Interviewer: The target is a DUF4062 domain-containing protein from Gammaproteobacteria, possibly just one domain of it: MKVFISSLISGMEAERAVVKQAIELLGHQAIMAEDFGARASSPQVACLNGVREADLVILVLGPRYGAKQAGGVSATHEEVHEARNRKPLLMFVQSGMEAEPDQADLIREIGNW

The starting binder is a nanobody: QVQLVESGGGLVQAGGSLRLSCAASGSISSDNTMGWYRQAPGKERELVAAITSGGNTFYADSVKGRFTISRDNAKNTVYLQMNSLKPEDTAVYYCNFNGFPNLILINGRGGYWGKGTPVTVSS

This is the structural model for those sequences.
């Protein structure tokens, strides 16, 4: 199956790599923004299409929320909204860290689903 | 493939205690995170407690101070000591494991879950 990895990329490279390796070890395909080449579509559109293509979304949340996009939420938050009620979603939170306010709000939002 | 065996559930009076165990076997990494989740009738499954192989713990607010998670890394076994049990702790308790040493699974929607071990707390 195809699995989209949703997380902030900067500062989460090691976590994203470990999750990618686990998906591939199980014989599945990881869909990641780092693997998108130069394309006609925007990075935002490519990521949302990646969510729509996936059979499962794995969300990985560290302490930082990320930069807000034009819609007022981070890229990760947009991807979560795209997946809601459409794709199975597994949420992982990095242990031992304090989330900044917007990230804590995101974690709480998904935890109430 | 990984196999999980939960045990230790049962019927207990409010204020009582139970100790749950979950042994993981099969092809598992030495660096992993194990957790206990519960699902009461008509409710969504919720994280109760988790522990990393490095010993970092997480507890849901509803169980802090009453429940203690621990693990035996040599046996890949996680334990949940449940004290001062309340009727609202009544649920089927499931363990889960992941191969990520620093990531705690919070939302388990859409995953595979075993039979679990039922816990009933009578008032």
């Amino acid at each position: 199956m195809k699995v989209f990895i949703s997380s902030l990329i900067s500062g989460m490279e090691a976590e994203r790599a470990v999750v990618k390796q686990a998906i591939e070890l199980l014989g599945h395909q990881a869909i990641m923004a780092e693997d998108f080449g130069a394309r006609a579509s925007s990075p935002q559109v490519a990521c949302l299409n990646g969510v729509r293509e996936a059979d499962l979304v794995i969300l990985v949340l560290g302490p930082r929320y990320g930069a807000k996009q034009a819609g007022g939420v981070s890229a990760t938050h947009e991807e979560v909204h795209e997946a809601r009620n459409r794709k199975p979603l597994l949420m992982f939170v990095q242990s031992g860290m304090e989330a900044e306010p917007d990230q804590a709000d995101l974690i709480r939002e998904i935890g109430n689903w | 493939q990984v196999q999980l065996v939960e045990s230790g559930g049962g019927l207990v009076q409010a204020g009582g205690s139970l100790r749950l165990s979950c042994a993981a076997s099969g092809s598992i990494s030495s660096d992993n995170t194990m957790g206990w989740y519960r699902q009461a009738p008509g409710k969504e499954r919720e994280l109760v407690a988790a522990i990393t192989s490095g010993g970092n713990t997480f507890y849901a607010d509803s169980v802090k101070g009453r429940f203690t998670i621990s693990r035996d890394n040599a046996k890949n076994t996680v334990y949940l000591q449940m004290n001062s049990l309340k009727p609202e702790d009544t649920a089927v308790y499931y363990c889960n494991f992941n191969g990520f040493p620093n990531l705690i699974l919070i939302n388990g929607r859409g995953g595979y879950w075993g039979k679990g071990t039922p816990v009933t707390v009578s008032s």

Where do they meet?

Designer: The structures and binding changes here all come from computation, with nothing measured in a lab. Numbering runs sequentially along each chain, without an antibody scheme. The binder's CDR3 loop lies along a target strand, with binder Asn102, Ile104 and Ile106 making backbone hydrogen bonds to target Ser95, Val93 and Met91, respectively. Binder Asn98, Phe100, Leu103 and Leu105 gather around target Phe92, and Phe100 also reaches Val18, Val19 and Ala22 on a target helix.

Interviewer: With that as the baseline, would N98F and I104L together strengthen binding?

Designer: No, predicted binding weakens sharply. Binder Asn98 rests against target Phe92, and binder Ile104 against target Ser95. The variant has no reliable placement, so I can't separate the added bulk at 98 from the altered branching at 104.

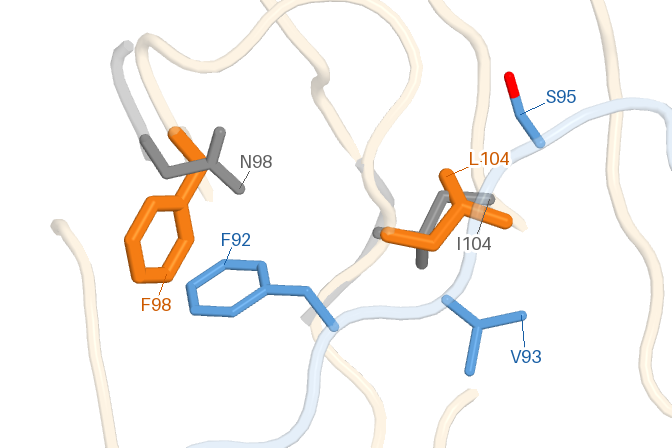
N98F and I104L, with old side chains gray, new ones orange, and target Phe92, Val93 and Ser95 blue. Dashes in these pictures mark polar contacts in a single prediction; the text follows the consensus of the predictions, so the two can differ.

Interviewer: Is L103M with I104E likely to hurt the interaction?

Designer: Yes, it is predicted to hurt badly. Binder Leu103 fits against target Val60, Phe92 and Gln94. Methionine is more flexible, and glutamate puts a charge on the paired strand. Either could be responsible, but the variant's contacts are too uncertain to tell.

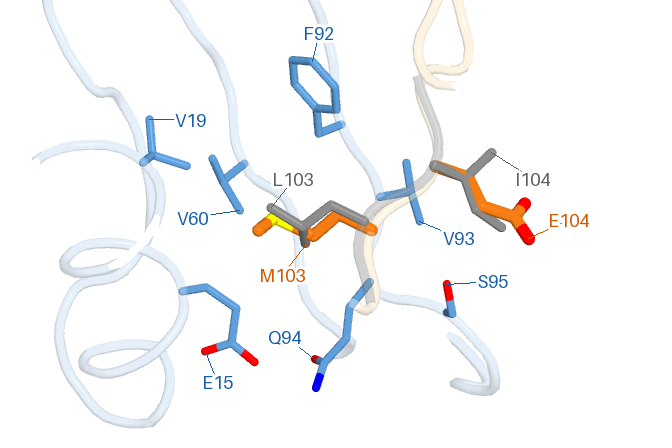
L103M and I104E near target Val60, Phe92, Val93, Gln94 and Ser95.

Interviewer: Does I106G with R109G cost us any binding?

Designer: Yes, the computed loss is large, and no dependable arrangement emerges. Binder Ile106 covers target Met91 and Val93, while binder Arg109 only grazes the surface. Two glycines remove side chains and loosen the backbone, and either effect may matter.

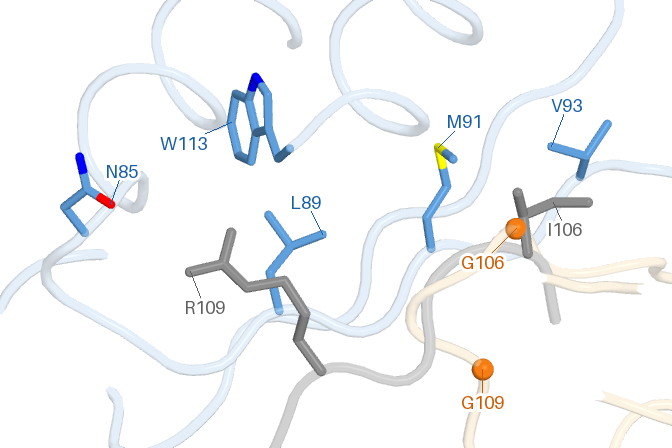
I106G and R109G laid onto the earlier pose, with target Leu89, Met91, Val93 and Trp113.

Interviewer: If the binder carried D31S and G99P, would binding get stronger?

Designer: Yes, it is predicted to, and this variant becomes the baseline. Neither binder position, 31 in CDR1 or 99 in CDR3, touches the target consistently before or after. Elsewhere, binder Ile106 gains packing against target Ile110 and binder Asn107 hydrogen-bonds to that residue's backbone, while binder Asn102 loses its bond to target Glu15. Proline may steady the loop, but the credit belongs to the pair.

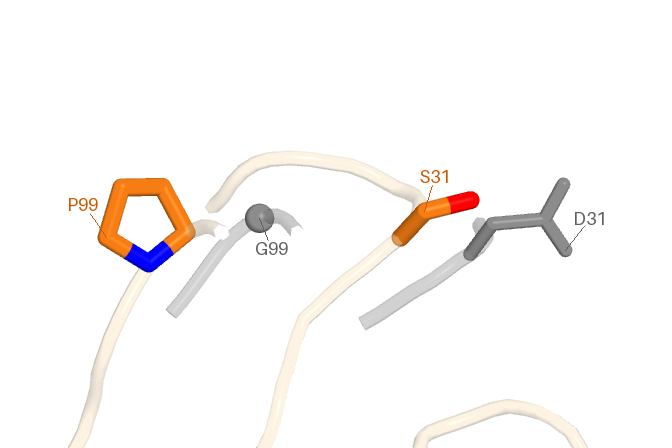
D31S and G99P, with no target residue close enough to be drawn.

Interviewer: Is I106V likely to do harm?

Designer: No, predicted binding stays about the same, and the baseline keeps isoleucine. Valine preserves the backbone bond to target Met91 and the packing on Met91 and Val93, but no longer reaches target Ile110. Nearby hydrogen bonds also rearrange. A shorter branched side chain seems sufficient here.

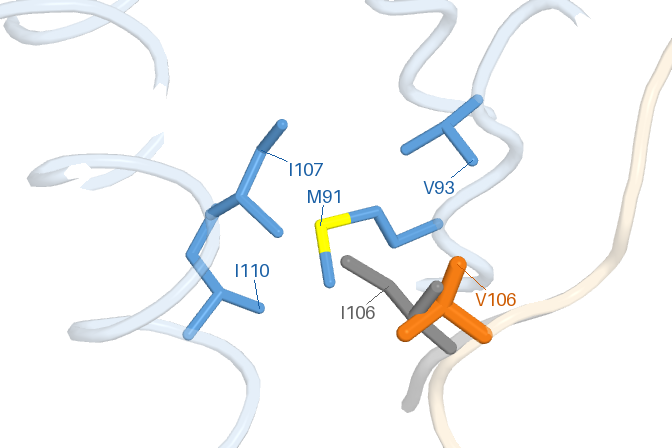
I106V with target Met91, Val93, Ile107 and Ile110.

Interviewer: Does T52S cost anything?

Designer: Yes, modelled binding drops. Binder Thr52, in CDR2, brushes target Ser95, whereas serine keeps no lasting contact. The missing methyl group may help shape this edge of the binder, though so light a contact explains little.

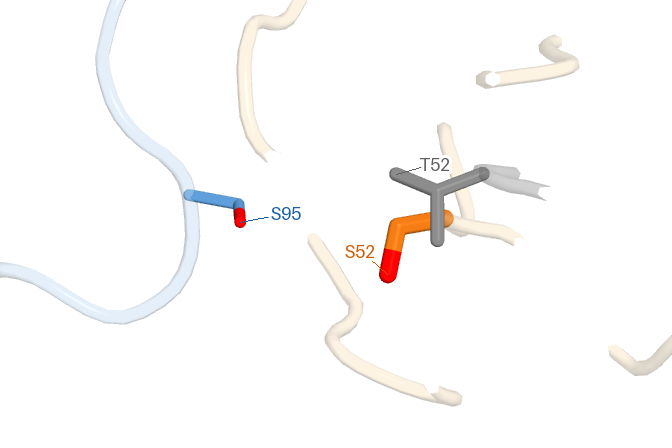
T52S beside target Ser95.

Interviewer: Would N98L with G111V make binding stronger?

Designer: No, it is expected to become much weaker. Leucine at 98 lies against target Phe92 as asparagine does. Valine at 111 loses glycine's faint contact with target Leu90, and binder Ile106 comes away from target Ile110. The loop may shift, but I can't assign that to either replacement.

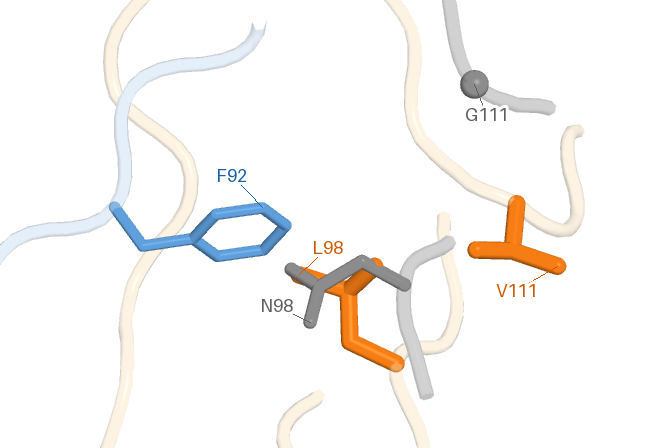
N98L and G111V with target Phe92.

Interviewer: Are L105P and G108P likely to hurt?

Designer: Yes, severely, by the prediction. Binder Leu105 contacts target Leu90 and Phe92, while proline retains only Phe92. Position 108 loses its light touch on the target strand, and binder Asn107 loses a backbone bond to target Met91. Proline restricts the backbone and lacks an amide hydrogen, so the pair plausibly disturbs strand pairing.

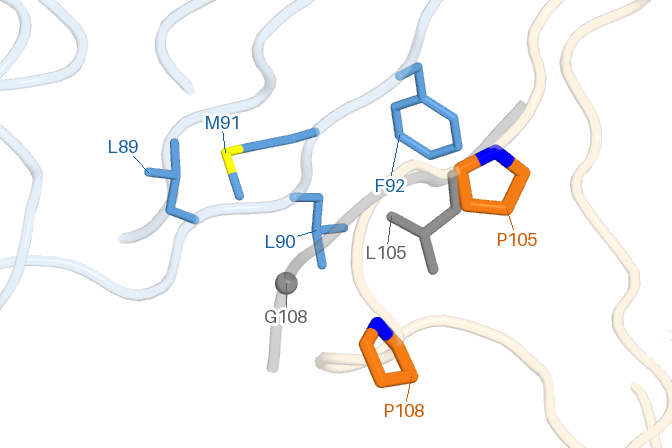
L105P and G108P along target Leu89, Leu90, Met91 and Phe92.

Interviewer: Is there a binding cost to L103Y?

Designer: Yes, predicted binding falls. Tyrosine keeps leucine's contacts with target Val60, Phe92 and Gln94, and adds target Val93 and Glu15, hydrogen-bonding to the latter. However, binder Phe100 trades target Ala22 for Glu15 and Val60, and binder Asn107 loses its backbone bond to target Met91. The ring seems to gain contacts by displacing its neighbours.

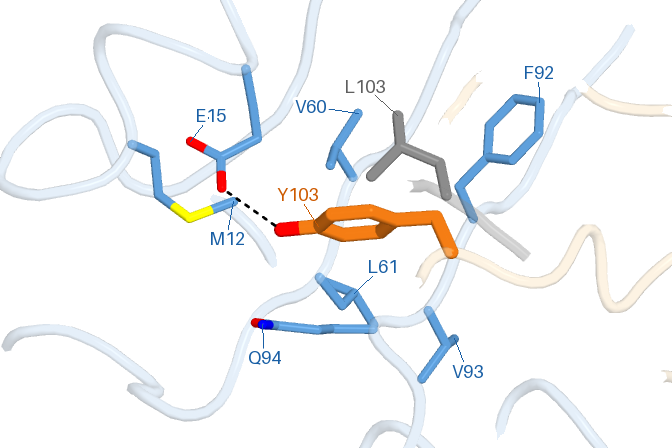
L103Y among target Glu15, Val60, Phe92, Val93 and Gln94.

Interviewer: If the binder carried N107G, would it bind more strongly?

Designer: Yes, computed binding improves, so N107G joins the baseline. Asparagine leans on target Met91 and hydrogen-bonds to the backbone of target Ile110. Glycine gives up both and keeps only the backbone bond with Met91. The contacts don't explain the gain, though glycine's flexibility may ease strain where the pairing ends.

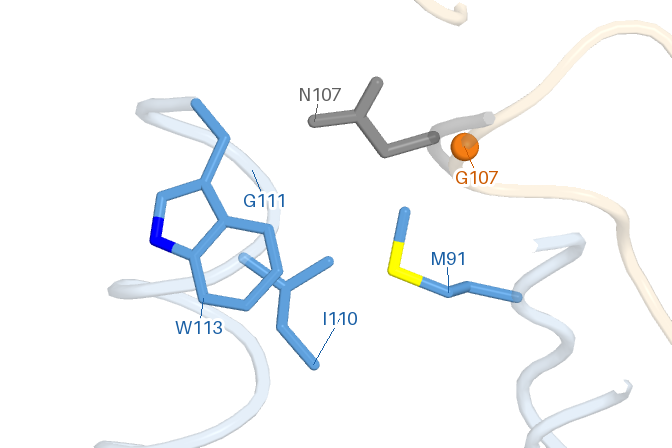
N107G with target Met91, Ile110, Gly111 and Trp113.

Interviewer: Should we expect T52I to hurt?

Designer: Yes, the predicted interaction is weaker. Isoleucine skims target Ser95 just as threonine does. Elsewhere, binder Phe100 loses target Val18, although binder Asn98 and Arg109 gain contacts. Since serine also does worse, threonine's combination of branching and a hydroxyl may suit this position.

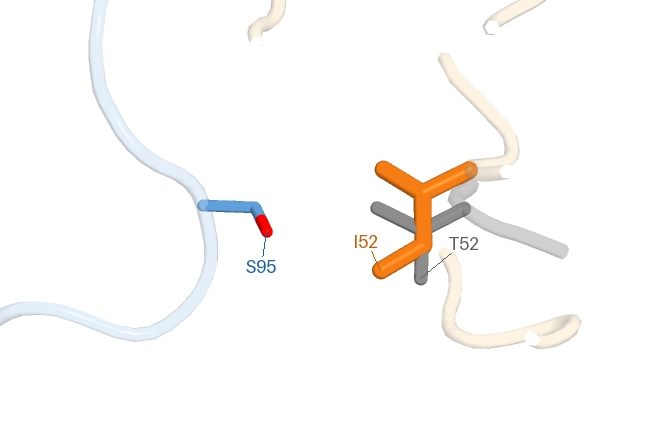
T52I beside target Ser95.

Interviewer: Does L103F cost us binding?

Designer: Yes, a great deal in the prediction. Phenylalanine retains leucine's partners and adds target Glu15, but binder Phe100 loses target Val18 and Val19. Both aromatic replacements therefore seem to disturb Phe100 on the helix. Tyrosine's hydrogen bond might explain its milder loss.

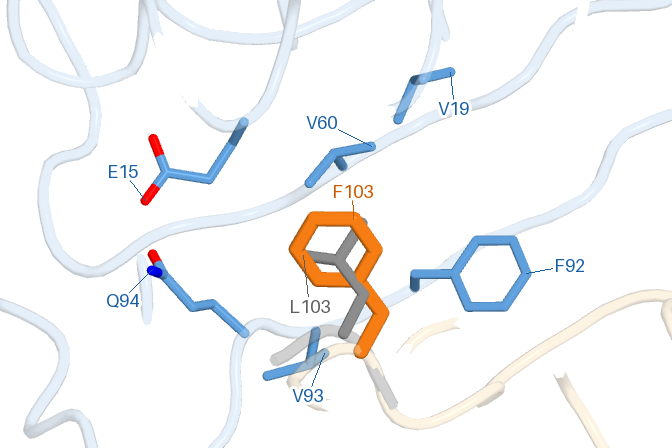
L103F among target Glu15, Val19, Val60, Phe92 and Gln94.

Interviewer: Would I106W strengthen binding?

Designer: No, modelled binding is far weaker. Isoleucine fits against target Met91, Val93 and Ile110, whereas the tryptophan variant can't be placed with confidence. Given that valine is tolerated, the large ring probably exceeds the available room.

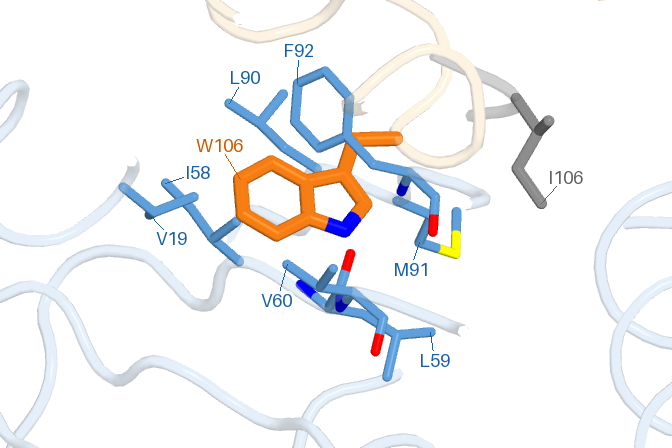
I106W laid onto the earlier pose, with target Val60, Leu90, Met91 and Phe92.

Interviewer: Is R109D likely to hurt the interaction?

Designer: No, it is predicted to help, and it enters the baseline. Arginine and aspartate both make only glancing contact with target Leu90, so the contacts offer no explanation. A shorter, negative side chain might suit the loop or its electrostatic surroundings, but no new salt bridge appears.

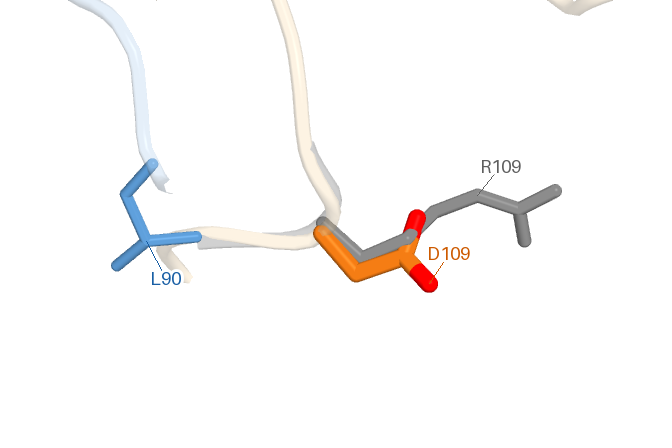
R109D near target Leu90.

Interviewer: Do we give up any binding with N102T and D109M?

Designer: Yes, the expected loss is large. In this baseline, binder Asn102 again hydrogen-bonds to target Glu15. Threonine loses that bond while keeping the backbone bonds to target Ser95. Methionine at 109 removes the negative charge and still just grazes target Leu90. Either replacement could contribute.

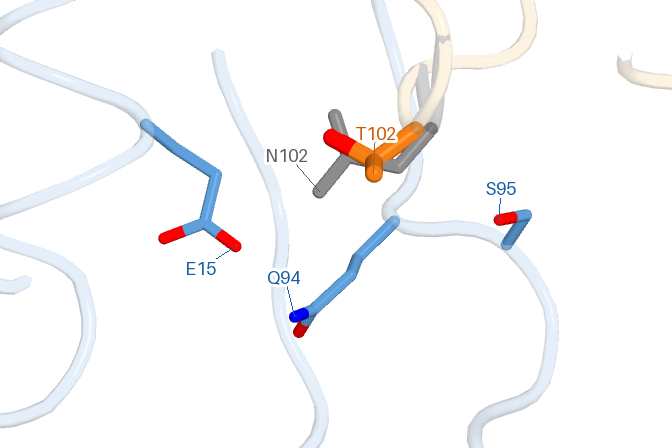
N102T with target Glu15, Gln94 and Ser95.

Interviewer: Would L105P on its own make binding stronger?

Designer: No, predicted binding falls steeply. Leucine sits against target Phe92, and with proline there is no trustworthy bound structure. Position 105 lies within the paired stretch, so proline probably compromises both packing and backbone shape, even without G108P.

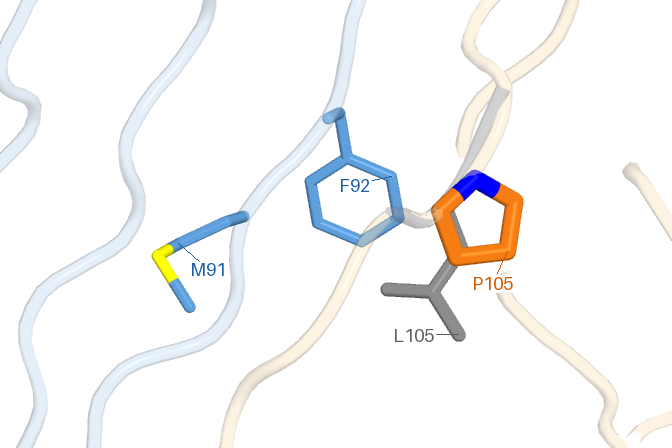
L105P beside target Met91 and Phe92.

Interviewer: Is N98R with L105I likely to be harmful?

Designer: Yes, the computed interaction is far worse. Binder Asn98 now only brushes target Phe92, while binder Leu105 rests on it. Arginine adds length and charge, and isoleucine moves the branch closer to the backbone. The variant's position is unresolved, and neither replacement can be blamed alone.

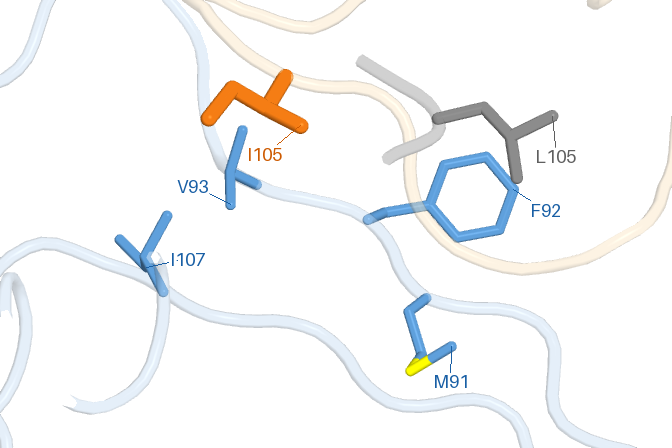
L105I laid onto the earlier pose, with target Met91, Phe92, Val93 and Ile107.

Interviewer: Does L105T cost anything in binding?

Designer: Yes, predicted binding drops heavily, with no convincing fit to the target. Threonine generally suits strands, but it is shorter and more polar than leucine. Together with the proline result, that suggests leucine's hydrophobic reach to target Phe92 matters.

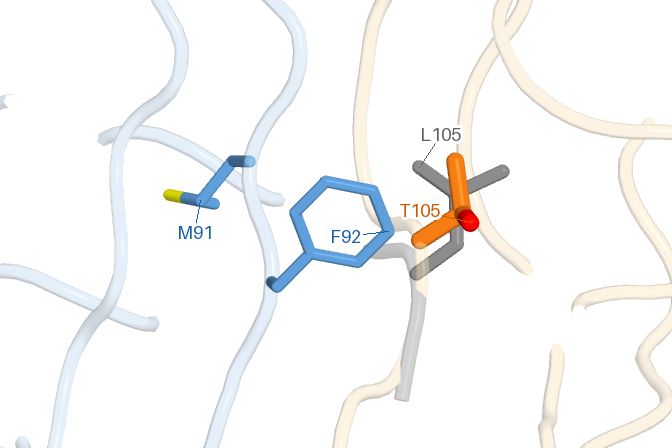
L105T beside target Met91 and Phe92.

Interviewer: Which design comes out best overall?

Designer: The one carrying D31S, G99P, N107G and R109D. Its predicted binding is far better than the starting design's, with moderate confidence in the modelled interface. Its sequence is: QVQLVESGGGLVQAGGSLRLSCAASGSISSSNTMGWYRQAPGKERELVAAITSGGNTFYADSVKGRFTISRDNAKNTVYLQMNSLKPEDTAVYYCNFNPFPNLILIGGDGGYWGKGTPVTVSS

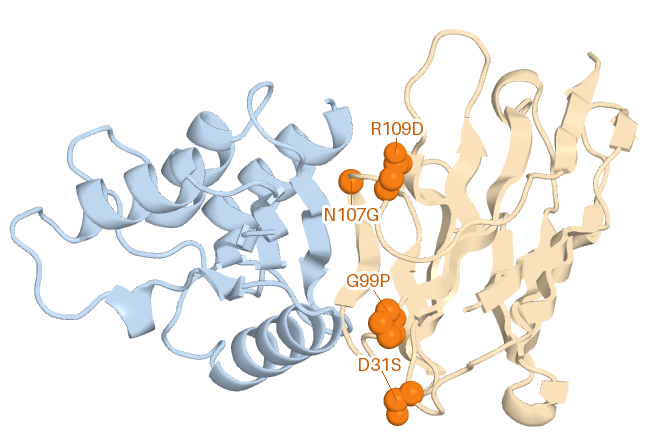
The whole final complex, with the target pale blue, the binder pale orange and side chains that differ from the start as orange spheres.

Interviewer: So what does this target want from a binder?

Designer: The predictions favor a CDR3 that pairs its backbone with target Met91, Val93 and Ser95 and surrounds target Phe92 with hydrophobic side chains. On the binder, that means leucine at 103 and 105, and a compact branched residue, isoleucine or valine, at 106. Binder Phe100 bridges to the helix, Asn102 offers a hydrogen bond to target Glu15, and binder Ile104 continues the strand, although no variant isolates those three.

The predicted gains lie around that core: binder Ser31 and Pro99 together, glycine at 107 and aspartate at 109, with threonine retained at 52. The predictions argue against aromatic rings at 103, tryptophan at 106, and proline or threonine at 105. They favor preserving the fit of the whole loop over adding contacts at a single position.